Fitting a helical minibinder to Hikeshi

How does a binder cover a greasy patch without stranding the polar groups around it? That is the problem posed by this site on the human protein Hikeshi, where hydrophobic side chains lie between exposed loop backbone and a pair of acidic residues. Here an 83-residue minibinder meets it through a series of variants, each made from and compared with the current lead. Every structure and every shift in binding described below comes from computation, with nothing measured.

Target sequence: MFGCLVAGRLVQTAAQQVAEDKFVFDLPDYESINHVVVFMLGTIPFPEGMGGSVYFSYPDSNGMPVWQLLGFVTNGKPSAIFKISGLKSGEGSQHPFGAMNIVRTPSVAQIGISVELLDSMAQQTPVGNAAVSSVDSFTQFTQKMLDNFYNFASSFAVSQAQMTPSPSEMFIPANVVLKWYENFQRRLAQNPLFW

Starting binder: SVEELAEEIRLALEYVQRIYERAKKLLEQGDVEKALRRLQLAYMWAKIALERAQELGLTELIEEAQELIQQIEELMEKIRESQ

The binder starts with two helices against the site. Its Tyr15 and Trp45 share the patch around target Met1 and Phe23, its Glu8 and Arg52 hydrogen-bond to the loop around target Thr43, and its Arg22 and Arg38 pair with target Glu20.

Q: Binder Leu26, in helix 1, has no lasting contact with the target. How does the L26R variant bind compared with the starting design?

A: It is predicted to bind more tightly, and becomes the current lead. Arg26 forms a salt bridge with target Glu20, while binder Arg38 gains one with target Asp21. Engaging both acids probably explains the gain.

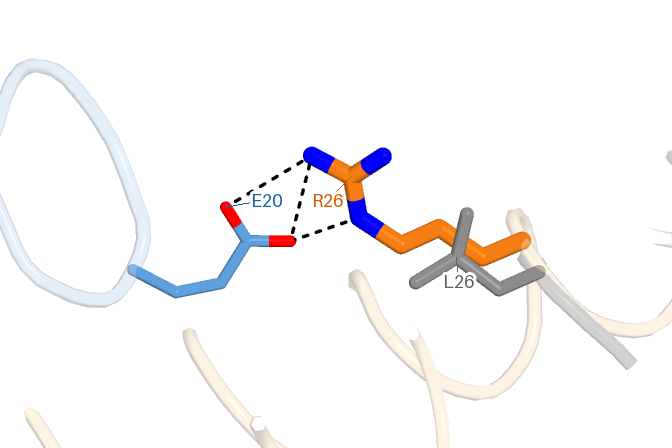
L26R beside target Glu20, with the old side chain in gray, the new one in orange and target residues in blue. In every panel, a dashed line is a polar contact in that particular model; the text follows the consensus of the predictions, so the two can differ.

Q: Binder Arg22 rests against target Glu20, Arg26 pairs with that acid, and Met44 in helix 2 lies against target Pro47. Does R22Y/R26L/M44K favor binding or disfavor it?

A: It strongly disfavors binding in the model. Tyr22 and Lys44 keep their predecessors' neighbors, but the salt bridges from binder positions 26 and 38 disappear. That loss may contribute, though the substitutions cannot be judged separately.

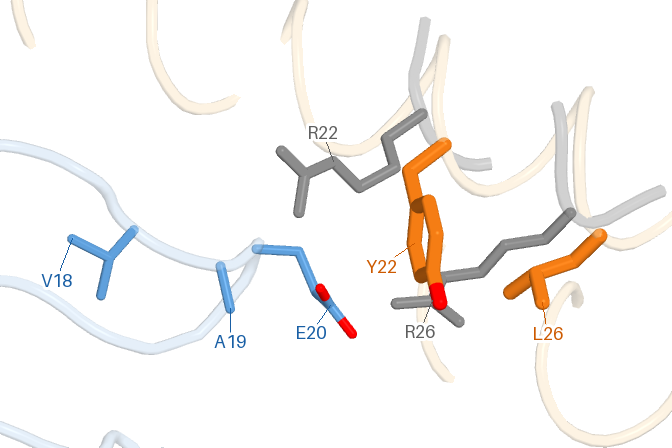
R22Y and R26L, with target Val18, Ala19 and Glu20.

Q: Binder Glu51, in helix 2, makes no regular target contact, while Arg26 and Met44 meet target Glu20 and Pro47. Does R26L/M44K/E51L sacrifice binding strength?

A: Yes, a great deal of predicted strength is lost. Neither new leucine engages the target, Lys44 stays against Pro47, and the same salt bridges vanish. Keeping binder Arg22 is evidently not enough here.

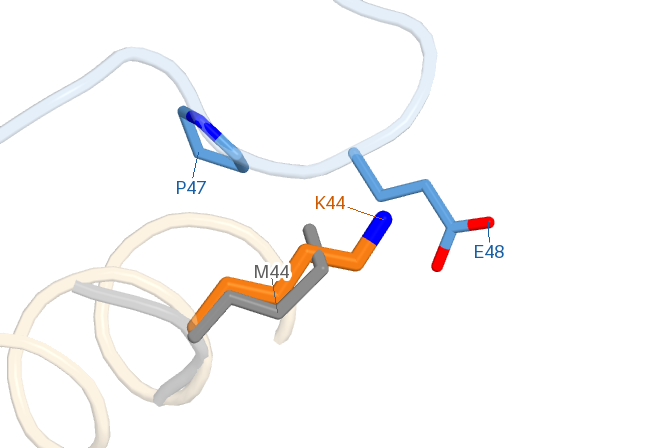
M44K near target Pro47 and Glu48, with the old binder overlaid on the new pose.

Q: Is R26L/M44R, again replacing the binder's partners for target Glu20 and Pro47, favorable or unfavorable?

A: Very unfavorable, by prediction, so the L26R design remains the lead. Arg44 still touches target Pro47, but the bridges from positions 26 and 38 are lost once more. Weaker pairing with the acidic loop is a plausible common cause, although a cost from charge at position 44 cannot be excluded.

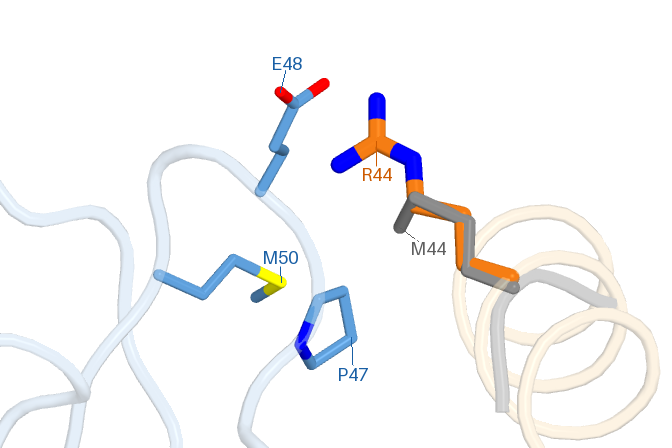
M44R with target Pro47, Glu48 and Met50.

Q: In helix 1, binder Leu11 touches target Ala14, and Ala12 sits against target Met1 and Ile44. Binder Arg26 and Arg38 engage the acidic loop, and Met44 meets target Pro47. Does L11R/A12G/R26L/R38A/M44K raise, lower or preserve binding?

A: It raises predicted binding, and all five substitutions carry forward. Arg11 and Lys44 keep the old contacts, Gly12 and Ala38 only graze the target, and Leu26 gives up its bridge. These contacts do not explain the gain. Still, R26L/M44K is clearly tolerable in some company, so its effect may depend on the surrounding residues.

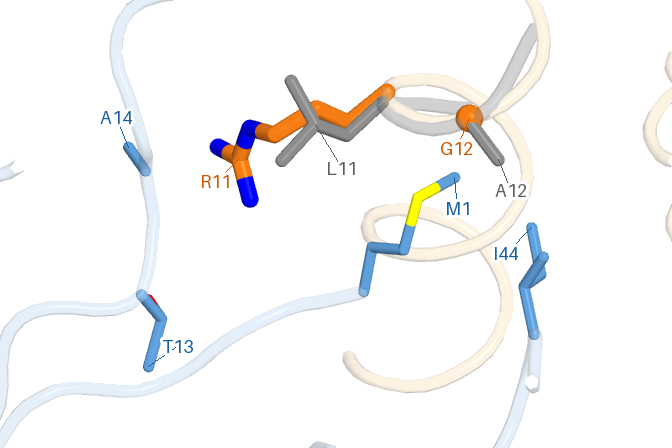
L11R and A12G with target Met1, Thr13, Ala14 and Ile44.

Q: Binder Gly12 skims target Met1 and Ile44. One turn along, Tyr15 nestles among target Met1, Gln17 and Phe23 and hydrogen-bonds to the backbone of target Ala15. How does G12A/Y15W bind compared with the current lead?

A: Far more weakly, the model predicts. Ala12 meets target Ile44, and Trp15 keeps the tyrosine's neighbors but loses its hydrogen bond. Binder Trp45 also loses contact with target Phe23 and its bond to the Pro45 backbone, suggesting that the larger ring disturbs the shared patch.

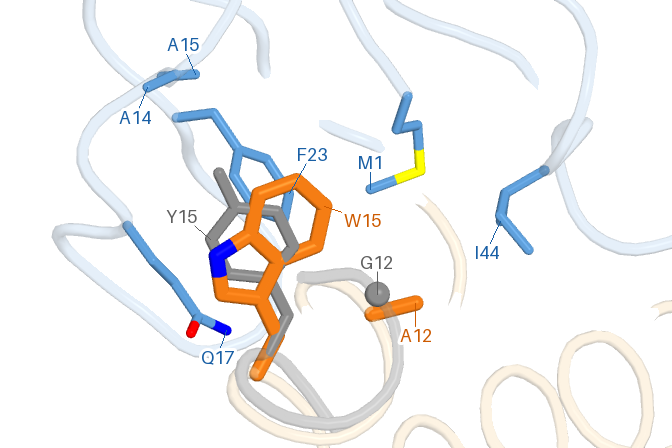
G12A/Y15W with target Met1, Ala14, Ala15, Gln17, Phe23 and Ile44.

Q: Binder Ile9, in helix 1, leans on target Thr43. Does I9T favor binding or disfavor it?

A: The prediction disfavors it. Thr9 only brushes target Thr43 and Ile44, and binder Glu8 loses a hydrogen bond to Thr43. The larger, nonpolar isoleucine probably helps seat this loop.

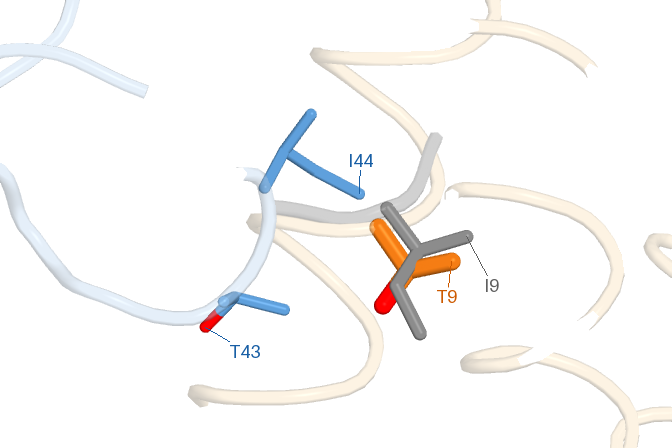
I9T with target Thr43 and Ile44.

Q: Neither binder Leu26 nor Lys34, in helix 2, holds a contact with the target. Does L26R/K34R sacrifice binding strength?

A: No, computed strength improves slightly, making this the current lead. Arg26 again bridges to target Glu20, and binder Arg22 and Leu41 regain contact with target Glu20 and Pro47, respectively. Arg34 finds no partner, so the bridge is a plausible cause, though this variant does not isolate it.

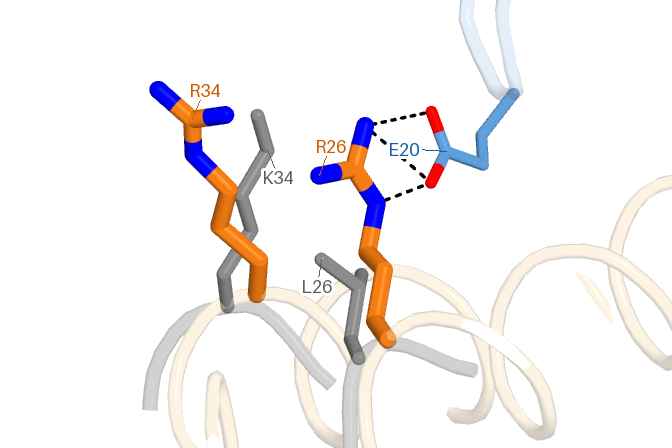
L26R/K34R with target Glu20.

Q: In helix 1, binder Leu5 grazes target Thr43, and Glu14 has no consistent partner. Is L5R/E14R favorable or unfavorable?

A: Neither; it looks neutral in the model, and the lead stands. Arg5 settles against target Thr43, and binder Glu8 gains contacts with target Met1 and Ile44. Binder Arg26, Leu41 and Ile48 each lose some packing, which may offset this.

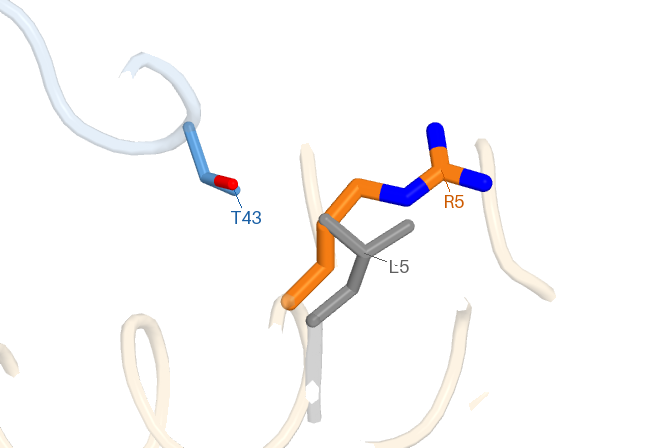
L5R with target Thr43.

Q: Binder Glu4, early in helix 1, does not engage the target, and Gly12 lightly touches target Met1 and Ile44. Does E4Y/G12A raise, lower or preserve binding?

A: It roughly preserves predicted binding and is not kept. Tyr4 finds no partner, while the Ala12 methyl group fits against Met1 and Ile44. Binder Glu8 also gains contacts there, perhaps balanced by lost packing at binder Arg26 and Leu41.

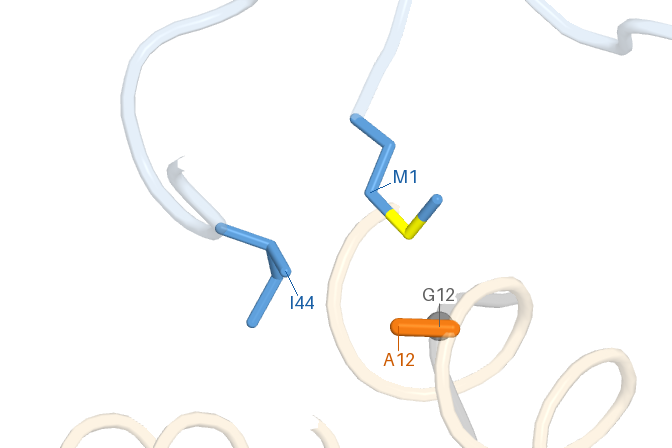
G12A with target Met1 and Ile44.

Q: How does E4Y alone, replacing that unengaged binder glutamate, compare with the current lead?

A: It is expected to bind about as well, and the lead is unchanged. Tyr4 just reaches target Thr13 and Leu41, probably burying too little surface to matter.

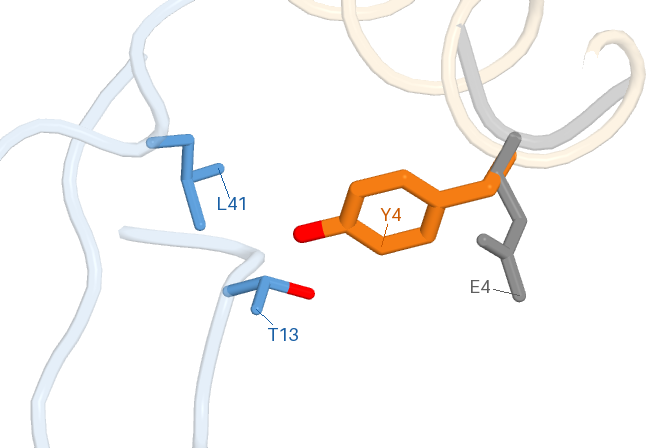
E4Y with target Thr13 and Leu41.

Q: Binder Ala38, in helix 2, now sits against target Glu20. Does A38L favor binding or disfavor it?

A: It heavily disfavors predicted binding. Leu38 still touches Glu20, and new salt bridges link binder Arg22 and Arg34 to the acidic loop. However, Arg34 comes close to the like-charged target Lys22, and binder Arg22, Arg26 and Leu41 lose packing nearby. A branched, greasy side chain may fit poorly against these acids, whatever bridges form around it.

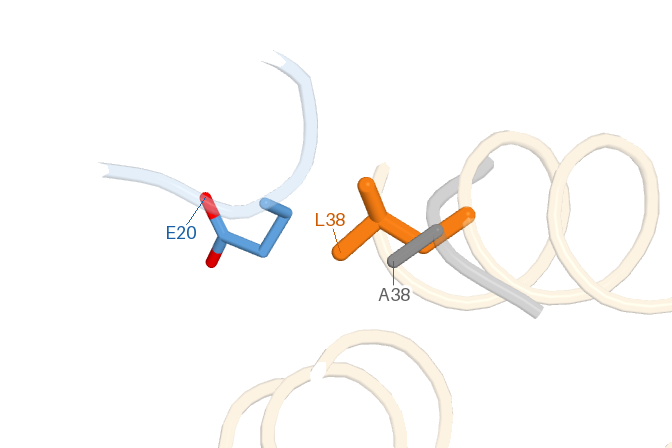
A38L with target Glu20.

Q: Binder Leu5 skims target Thr43, Gly12 skims target Met1 and Ile44, and Glu14 remains unengaged. Does L5R/G12A/E14R sacrifice binding strength?

A: No, modelled strength rises slightly, and this becomes the current lead. Arg5 and Ala12 make fuller contact with those neighbors, binder Glu8 gains a hydrogen bond to the target Met1 backbone, and Arg14 stays free. Since L5R/E14R alone looks neutral, the alanine seems to tip the balance, perhaps through packing or a steadier helix. It brings no such gain alongside E4Y, so the benefit appears small and conditional.

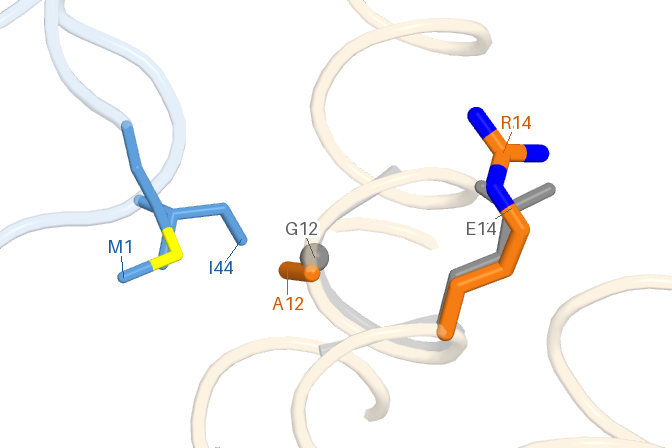
G12A and E14R with target Met1 and Ile44.

Q: Binder Ala12 rests on target Met1 and Ile44, while Tyr15 contacts target Met1, Gln17, Phe23 and the Ala15 backbone. Is A12G/Y15W favorable or unfavorable?

A: Strongly unfavorable, according to the prediction. Gly12 scarcely reaches Ile44, and Trp15 adds contact with target Phe2 but again lacks the hydrogen bond. Binder Glu8 loses its backbone bonds to target Met1 and Ile44. Tryptophan fares badly with either residue at position 12, which suggests that tyrosine's size and hydroxyl suit this spot.

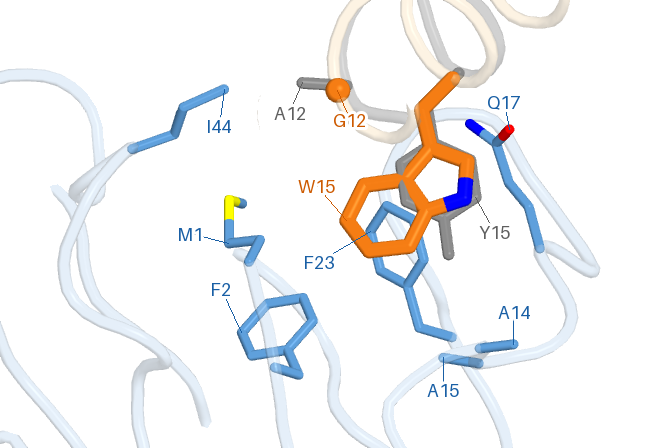
A12G/Y15W with target Met1, Phe2, Ala14, Ala15, Gln17, Phe23 and Ile44.

Q: Binder Glu8 hydrogen-bonds to the backbone of target Met1, Thr43 and Ile44 and to the Thr43 side chain, while Tyr15 bonds to the target Ala15 backbone. Does E8M/Y15M raise, lower or preserve binding?

A: It lowers predicted binding and is dropped. Met8 touches target Thr43 and Met170, and Met15 touches target Met1 and Phe23, but all those hydrogen bonds are gone. New contacts from binder Glu3 and Glu4 hint that the helix shifts. Nonpolar contact apparently cannot replace the polar anchoring, though neither substitution is tested alone.

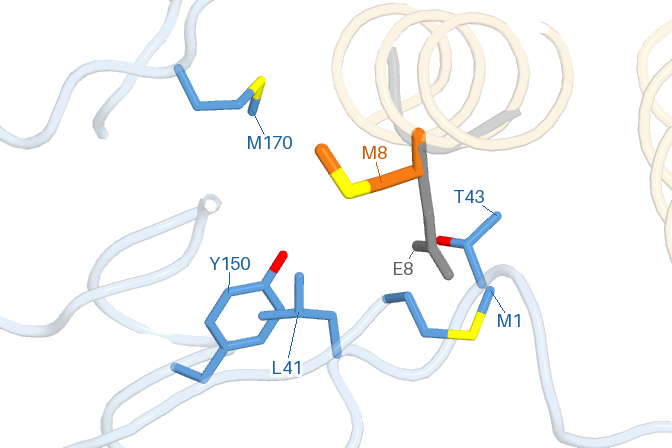
E8M with target Met1, Leu41, Thr43, Tyr150 and Met170, with the old binder overlaid on the new pose.

The best design overall is the lead produced by L5R/G12A/E14R. It differs from the start by L5R/L11R/E14R/L26R/K34R/R38A/M44K and is predicted to bind far better, with a confidently modelled interface.

Final binder: SVEERAEEIRRALRYVQRIYERAKKRLEQGDVERALRALQLAYKWAKIALERAQELGLTELIEEAQELIQQIEELMEKIRESQ

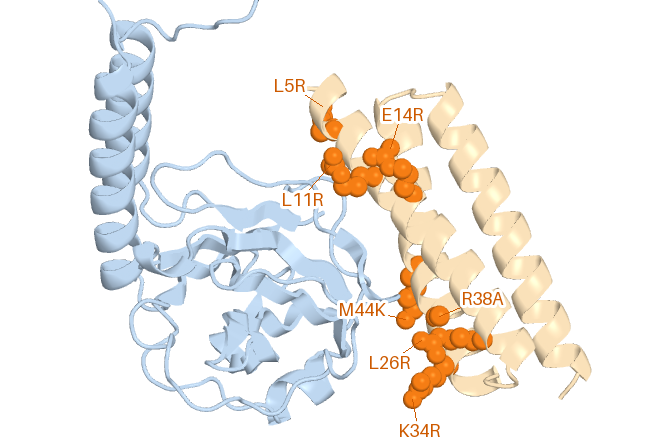
The final complex, with the target in pale blue, the binder in pale orange and side chains that differ from the start as orange spheres.

What does Hikeshi want from a binder? The predictions favor side chains that combine packing with hydrogen bonds to the target backbone, as binder Glu8 and Tyr15 do. Trp45 and Arg52 do likewise, supported by nonpolar Leu41 and Ile48, though none of those four is varied here. Against the target's Thr43 loop, they favor isoleucine over threonine at binder position 9 and accept a small residue at 12, with at most a slight edge for alanine. Facing target Glu20, they favor arginine at 26 and alanine over leucine at 38. Long basic side chains are accommodated at 5, 11 and 44, without evidence that each helps alone. The choices to avoid, on these predictions, are tryptophan at 15, leucine at 38, threonine at 9, and trading the hydrogen-bonding pair at 8 and 15 for purely greasy contact.